Student: The target is the ribonuclease VapC from Halobacteria: MIFLDSWVWLEYLFSGEKDDEAGALIQRANTPEEGGLITPTVLAEISYRLRVVEDAEAAQEAVRAVHDYEYIDSVPLIDEIAEYAAELRYEYYEPGERELSYADAVHLATAVVHDDCDALYSGDPGFADLDEIETVVL

The starting minibinder is: VIIKIFMMQIDRARDGTVSVESSARFLRSAGETVPLKSEEDEEFKRRALALASGDSTREELLALMEERLAYLRRNQ

Co-folded model of the target and the binder:
Amino acid sequence: MIFLDSWVWLEYLFSGEKDDEAGALIQRANTPEEGGLITPTVLAEISYRLRVVEDAEAAQEAVRAVHDYEYIDSVPLIDEIAEYAAELRYEYYEPGERELSYADAVHLATAVVHDDCDALYSGDPGFADLDEIETVVL
Amino acid sequence: VIIKIFMMQIDRARDGTVSVESSARFLRSAGETVPLKSEEDEEFKRRALALASGDSTREELLALMEERLAYLRRNQ
């Protein structure tokens, strides 16, 4: 399975420079052979960004559309993941170099803890070169 | 954005992962919120609300979604 950071979804939705790559990742994740992962914080970031740039109706439909992917699962933020996210952020956060947010740390911790997650995909260079899991920066 | 939301909904309807009811709900929402800038927008609204309220088949709902997507792409 692959973890799709909110950057991938937003790049696709807003037709960004890496639109084709983001769309291909989403389609690959939505197969029984692969499978995909997100978190509720990914959904929160998508919803918030669309409310700011578009409107509430677009945000609601995008969140529904993300939920409609049969092979892409939302992993709940349990206490174990939250505590591990703090450890990862403490290890990797460097002001001016790697400004890993709490949301980014939750995504990383979720991907690392999940038994079937092979890699995390993002366009944020803050995810590059981590020891705990393979990361692919687009 | 609206084009990508249509593409996502069409893909899920095509592969059968969403119900007829889910596709009808999407068309109802799209019809209720469409900006009425053209005769094509008014026609879409009328057809979407009619299909969403009836005994529409998955094929009928999908055909309207695909027609609207093609229109939106030509007119962006």

Tutor: Nothing here is measured in a lab; structures and outcomes alike are computed predictions.

Student: Which way do K4R and V34A together shift affinity for the target?

Tutor: Downward; predicted affinity drops. Lys4, in the binder's first helix, rests against the target's Tyr12 and Leu13, hydrogen-bonds to Ser15 and the Tyr12 backbone, and forms a salt bridge with Asp19. The binder's Val34 sits in a loop with no consistent target contact. This candidate cannot be placed reliably on the target, and neither mutation can be blamed alone. The starting design stays as the reference, our best so far.

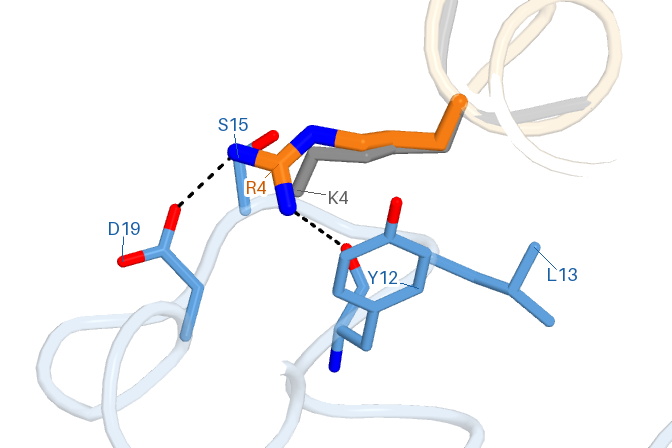
K4R beside the target's Tyr12, Leu13, Ser15 and Asp19, with the old side chain gray, the new one orange and target residues blue. In every panel, a dashed line is a polar contact in that particular model; the description keeps to bonds found in a majority of the models.

Student: Is a candidate with R12Y and S29H worth pursuing?

Tutor: No, it is predicted to bind far worse. The binder's Arg12, in the first helix, lies against the target's Asp68 and Tyr69, while its Ser29, in the second helix, hydrogen-bonds to the target's Glu61. Rigid rings may fit poorly at either site, but there is no dependable arrangement of the new complex to check.

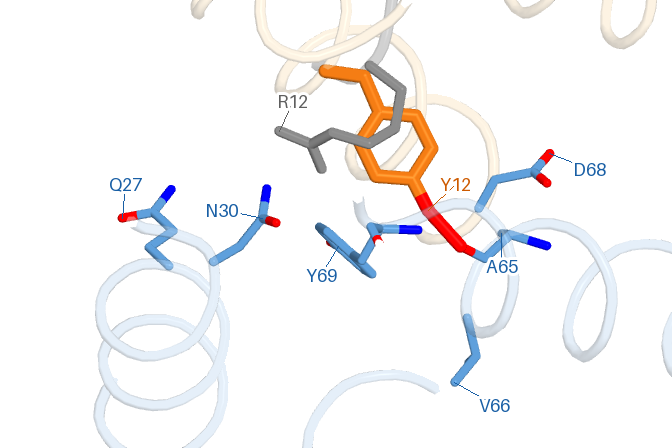
R12Y near the target's Ala65, Asp68 and Tyr69.

Student: Would D11N compromise the binder's hold?

Tutor: Yes, the modelled hold weakens greatly. Asp11, in the binder's first helix, only grazes the target's Gln27. Asparagine keeps roughly the same shape and removes the negative charge, yet the binder's placement becomes uncertain. So faint a contact does not explain a loss this large.

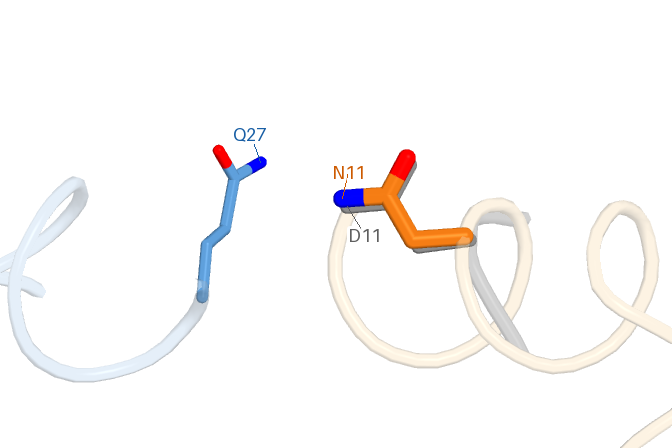
D11N beside the target's Gln27.

Student: If K4R is made alone, does binding suffer?

Tutor: Yes, binding is expected to suffer, so this mutation does harm without V34A. Arginine keeps the positive charge that suits the target's Asp19, but has a broader, flatter tip than lysine. In this design it may reproduce lysine's hydrogen bonds poorly, though its new contacts are too uncertain to tell.

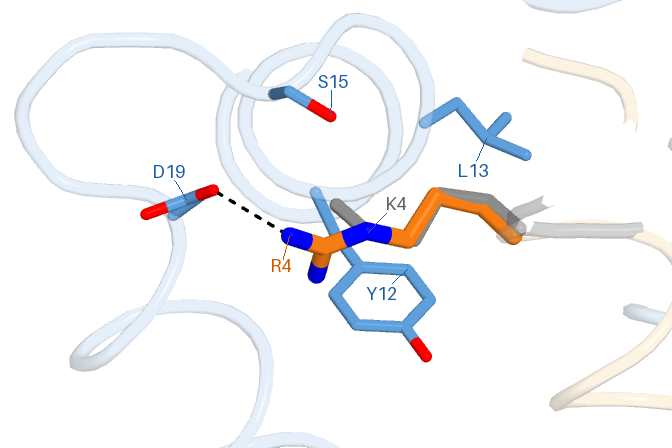
K4R among the target's Tyr12, Leu13, Ser15 and Asp19.

Student: Up, down or flat: how does Q9G affect binding?

Tutor: Far down in the prediction, with no settled position on the target. The binder's Gln9 only brushes the target's Glu61, Ala65 and Asp68. Glycine removes the side chain and makes the backbone more flexible, so it may loosen the first helix, which carries several contact residues.

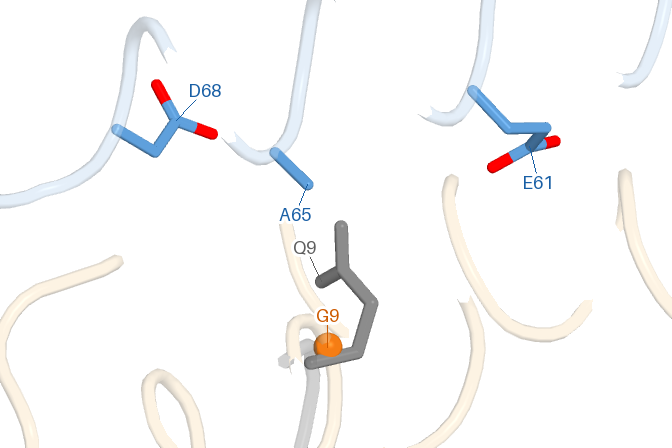
Q9G facing the target's Glu61, Ala65 and Asp68.

Student: Would R12W be a gain or a loss?

Tutor: A large predicted loss. The binder's flexible Arg12 lies along the target's Asp68 and Tyr69, whereas tryptophan yields no trustworthy complex. Its broad, rigid rings may be hard to accommodate there, which would also fit the earlier candidate containing R12Y.

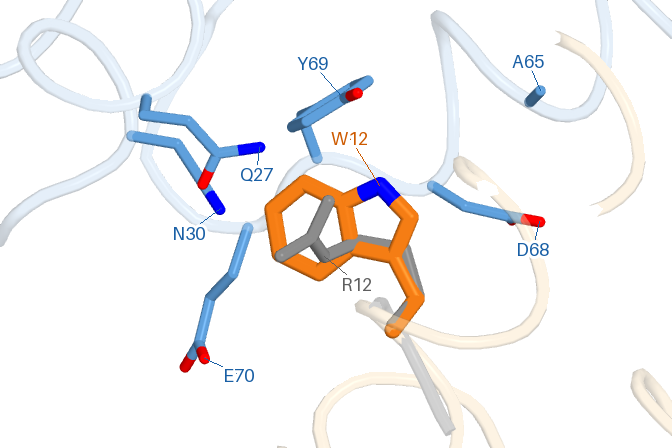
R12W laid onto the earlier design's pose, near the target's Ala65, Asp68 and Tyr69.

Student: In which direction does R12M move affinity?

Tutor: Upward; predicted affinity rises sharply, and this becomes the reference. The binder's Met12 keeps the contacts with the target's Asp68 and Tyr69 and adds Ala65. A slender, flexible, uncharged chain probably suits this partly nonpolar patch.

Elsewhere, the binder's Met8 trades the target's Val66 for Trp9, and its Gln9 and Thr17 gain hydrogen bonds to the target's Asp68 and Asn30, respectively. Thr17 leaves the target's Glu70, and the binder's Phe26 leaves the target's Glu61.

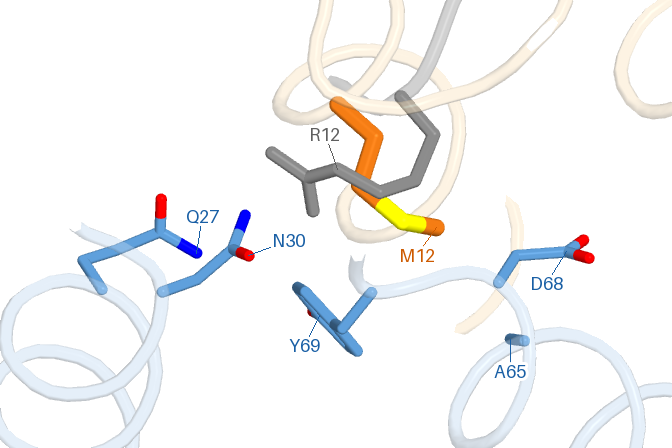
R12M beside the target's Ala65, Asp68 and Tyr69.

Student: With R12M carried forward, is adding K4R and M7E worthwhile?

Tutor: No, computed binding is far worse. The binder's Arg4 retains lysine's contacts. Its Met7, in the first helix, only skims the target's Tyr12, while Glu7 hydrogen-bonds to it. The binder's loop residue Val18 also loses touch with the target's Asp68. Adding negative charge near an acidic surface may cost more than the hydrogen bond returns, but M7E is not isolated here.

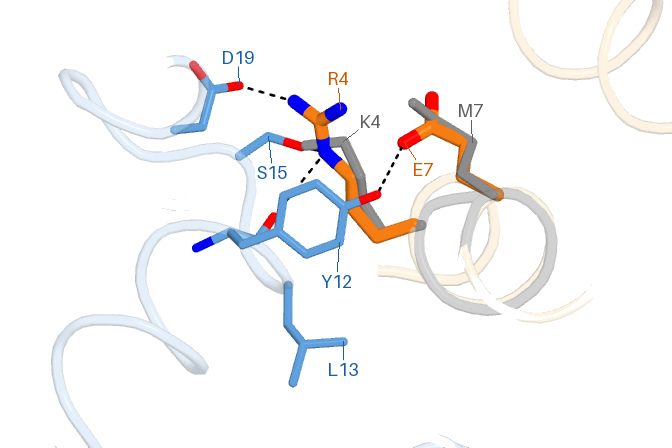
K4R and M7E, with the target's Tyr12, Leu13, Ser15 and Asp19.

Student: Would K4R with Q9Y loosen the hold?

Tutor: Unlikely; the hold is predicted to tighten, and both mutations join R12M in the reference. The binder's Tyr9 keeps glutamine's hydrogen bond to the target's Asp68 while also packing against Ala65 and Asp68. The binder's Arg4 keeps its bonds to the target's Ser15 and Asp19 but loses the one to the Tyr12 backbone.

The binder's Ser22 gains a hydrogen bond to the target's Asp68, while its Met12, Val18 and Thr33 lose packing against the target's Ala65, Asp68 and Glu57, respectively. Tyrosine's combination of ring and hydroxyl plausibly helps, especially as K4R alone hurts the starting design, but the gain belongs to the pair.

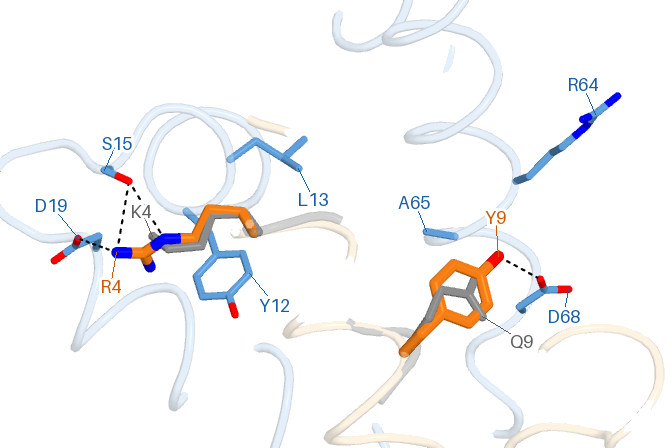
K4R and Q9Y, with the target's Tyr12, Ser15, Asp19, Ala65 and Asp68.

Student: Does binding suffer if T17Y is added?

Tutor: Yes, predicted binding weakens. Thr17, in a binder loop, hydrogen-bonds to the target's Asn30 and rests on Tyr71. Tyrosine spreads over the target's Asn30, Thr31, Pro32 and Tyr71 and adds a backbone hydrogen bond with Glu70, but gives up the bond to Asn30. The binder's Arg4 and Tyr9 also gain bonds to the target's backbone. The lost bond, or threonine's compactness, may matter more than all these additions.

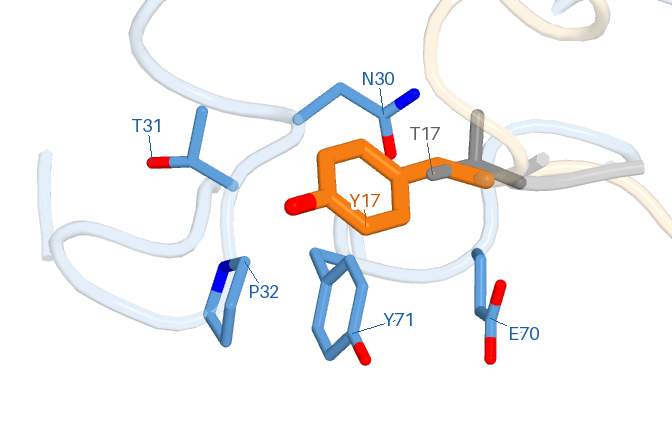
T17Y near the target's Asn30, Thr31, Pro32, Glu70 and Tyr71.

Student: Is I5L up, down or flat?

Tutor: About flat in the prediction, so the reference keeps Ile5. At this position in the binder's first helix, both side chains lean on the target's Glu61 and Ala62. They are similar in size and both nonpolar, so the different branching seems to matter little.

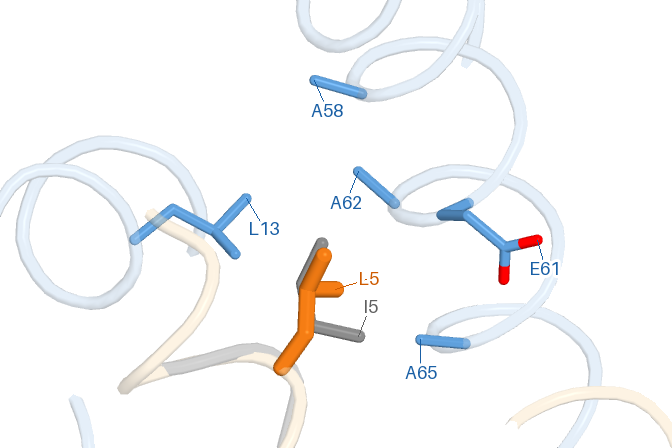
I5L beside the target's Leu13, Glu61 and Ala62.

Student: Is T33N a gain or a loss?

Tutor: Neither; computed binding is about the same, and Thr33 stays. This residue in the binder's second helix scarcely reaches the target's Glu57. Asparagine makes fuller contact with it, but that contact apparently adds little.

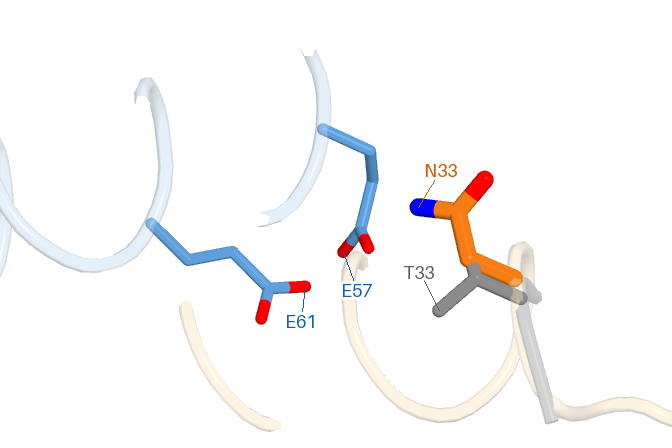
T33N near the target's Glu57 and Glu61.

Student: Which way does affinity go with T17H and T33Y?

Tutor: Downward, by the prediction. The binder's His17 contacts the target's Asn30 and Tyr71 and makes a backbone bond with Glu70, while its Tyr33 settles against the target's Glu57. As with T17Y, the binder's Arg4 and Tyr9 gain bonds to the target's backbone, but the hydrogen bond to the target's Asn30 disappears. That parallel points toward position 17, although T33Y may contribute.

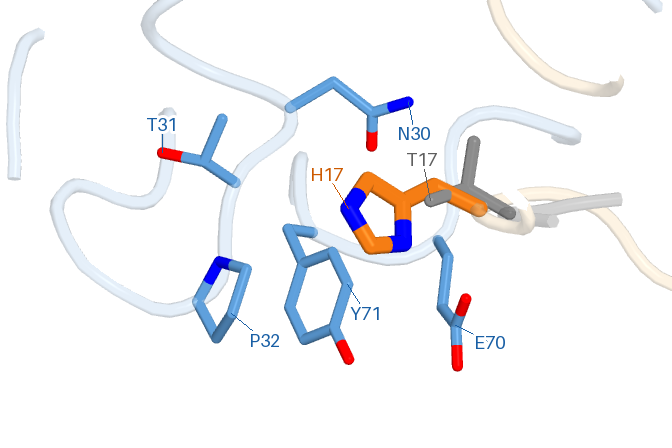
T17H near the target's Asn30, Glu70 and Tyr71.

Student: Is I5S worth pursuing for binding?

Tutor: No, it is expected to bind far worse. The binder's Ser5 hardly reaches the target's Glu61 and Ala62, and its Arg4 loses packing against the target's Tyr12 and Asp19. A new hydrogen bond from the binder's Thr33 to the target's Glu57 does not compensate. Since leucine is tolerated, position 5 probably needs nonpolar bulk.

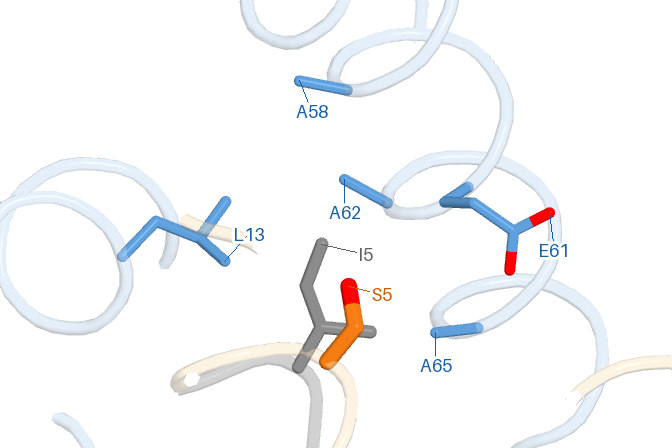
I5S facing the target's Leu13, Glu61 and Ala62.

Student: Would M8V with T33H compromise the hold?

Tutor: Yes, the predicted hold is much weaker. Met8, in the binder's first helix, reaches the target's Trp9, Tyr12, Ala65 and Tyr69, while valine reaches only Tyr69. The binder's His33 gains packing and a hydrogen bond with the target's Glu57. The lost nonpolar contacts look the likelier cause, though this pair cannot settle it.

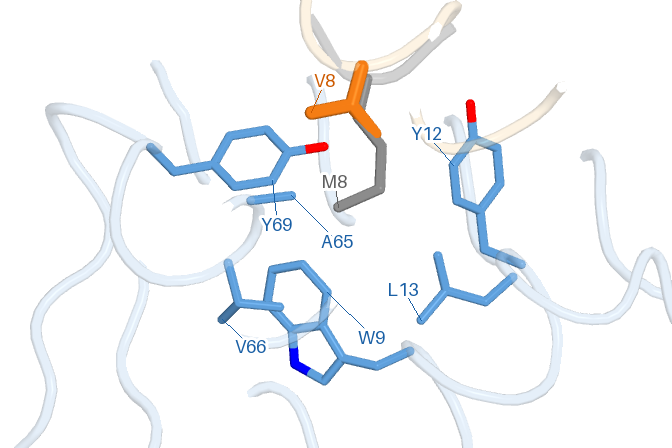
M8V among the target's Trp9, Tyr12, Ala65 and Tyr69.

Student: Does binding suffer with M8V by itself?

Tutor: Yes, modelled binding suffers heavily, so the loss does not require T33H. Again the binder's Val8 keeps only the target's Tyr69. Methionine's long, pliable chain and polarizable sulfur suit aromatic surroundings, and valine is probably too short to fill this pocket.

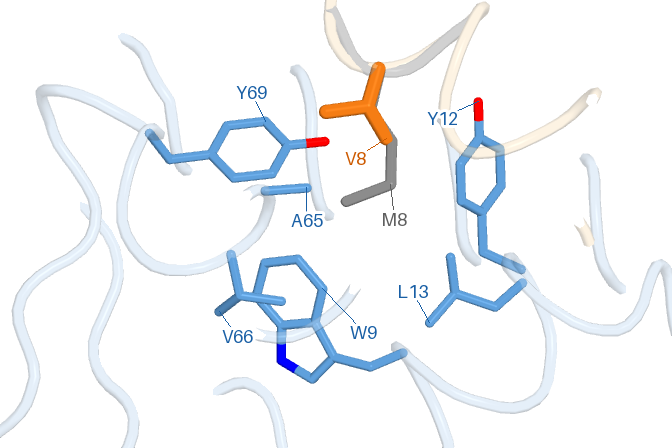
M8V with the target's Trp9, Tyr12, Leu13, Ala65, Val66 and Tyr69.

Student: Up, down or flat for M12V?

Tutor: Steeply down, as computed. The binder's Met12 lies against the target's Asp68 and Tyr69, and with valine no reliable fit emerges. Being nonpolar is apparently not enough. Valine is short, branches next to the backbone and favors helices less, so either reach or helix stability could be at fault.

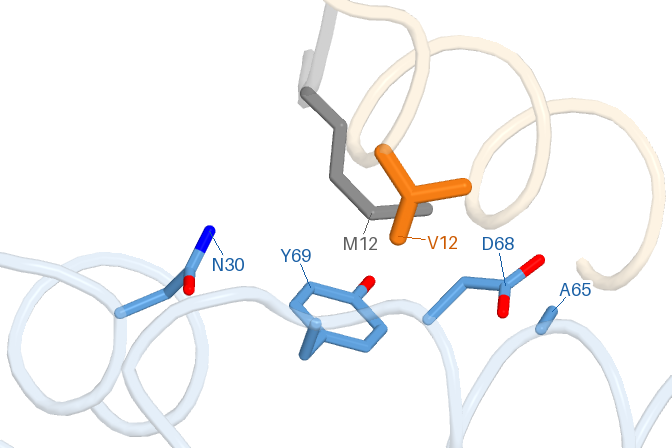
M12V near the target's Asn30, Ala65, Asp68 and Tyr69.

Student: Would R25P with S29N be a gain or a loss?

Tutor: A large loss in predicted binding. Both sit in the binder's second helix. Arg25 forms a salt bridge with the target's Glu61, despite lying close to the target's like-charged Arg64; proline keeps only packing against Arg64. The binder's Asn29 retains serine's hydrogen bond to the target's Glu61 and adds one to Glu57, but its Ser22 loses the bond to the target's Asp68. Proline may distort the helix besides removing the salt bridge, though the two mutations are not separated.

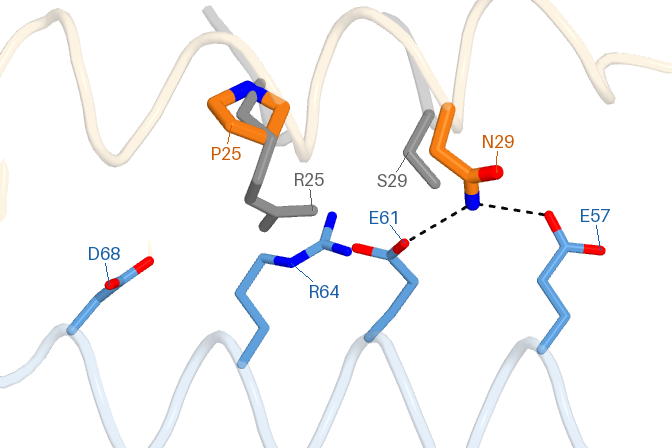
R25P and S29N facing the target's Glu57, Glu61, Arg64 and Asp68.

Student: In which direction does D11S shift affinity?

Tutor: Neither; predicted affinity is about unchanged, and the reference stands. The binder's Asp11 only brushes the target's Tyr12 and Gln27, whereas serine hydrogen-bonds to Gln27. The binder's Tyr9 and Thr17 also gain bonds to the target's backbone at Ala65 and Glu70, without evident benefit. A negative charge is thus not essential here, and the loss with D11N in the starting design remains unexplained.

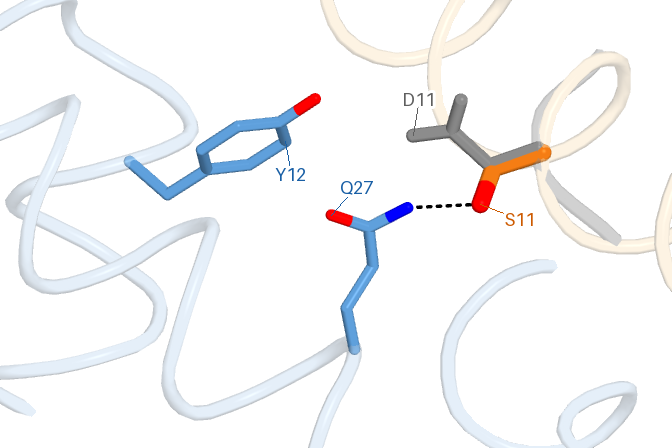
D11S beside the target's Tyr12 and Gln27.

Student: Which design comes out best overall?

Tutor: The one carrying K4R, Q9Y and R12M. It has a confidently modelled interface and is predicted to bind far better than the start: VIIRIFMMYIDMARDGTVSVESSARFLRSAGETVPLKSEEDEEFKRRALALASGDSTREELLALMEERLAYLRRNQ

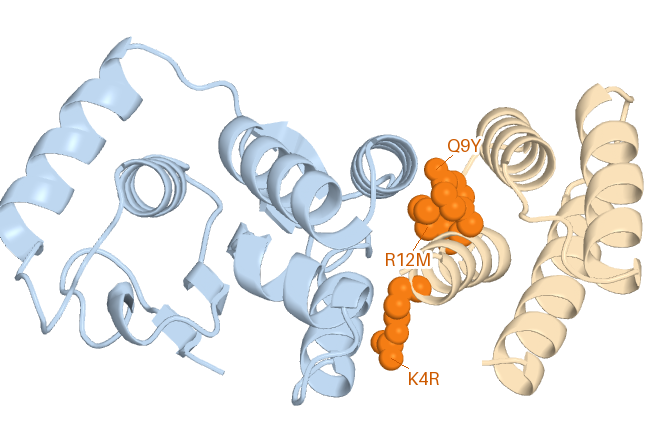
The whole final complex, with the target pale blue, the binder pale orange and side chains that differ from the start as orange spheres.

Student: What does this target want from a binder?

Tutor: The predictions favor an interface built around the binder's first helix. Position 5 suits isoleucine or leucine, against the target's Glu61 and Ala62. Positions 8 and 12 suit long, flexible methionines, one among the target's Trp9, Tyr12 and Tyr69, the other along its Asp68 and Tyr69. The binder's Arg4 and Tyr9 are favored as a pair, bonding to the target's Asp19 and Asp68, respectively. Its Val1 covers the target's Leu13, Phe14, Leu50 and Glu54, though no mutation tests it.

Around that core, the favored design keeps a compact Thr17 bonded to the target's Asn30, and an intact second helix whose Ser22, Arg25 and Ser29 meet the target's acidic Asp68 and Glu61.

The predictions argue against serine at binder position 5, valine at 8, glycine at 9, asparagine at 11, and arginine, valine or large rings at 12. Rings at 17 are also disfavored, while glutamate at 7 and proline at 25 are suspect only from paired mutations. Extra contacts at 11, 17 or 33 bring no predicted gain, so the fit of the first helix appears to come first.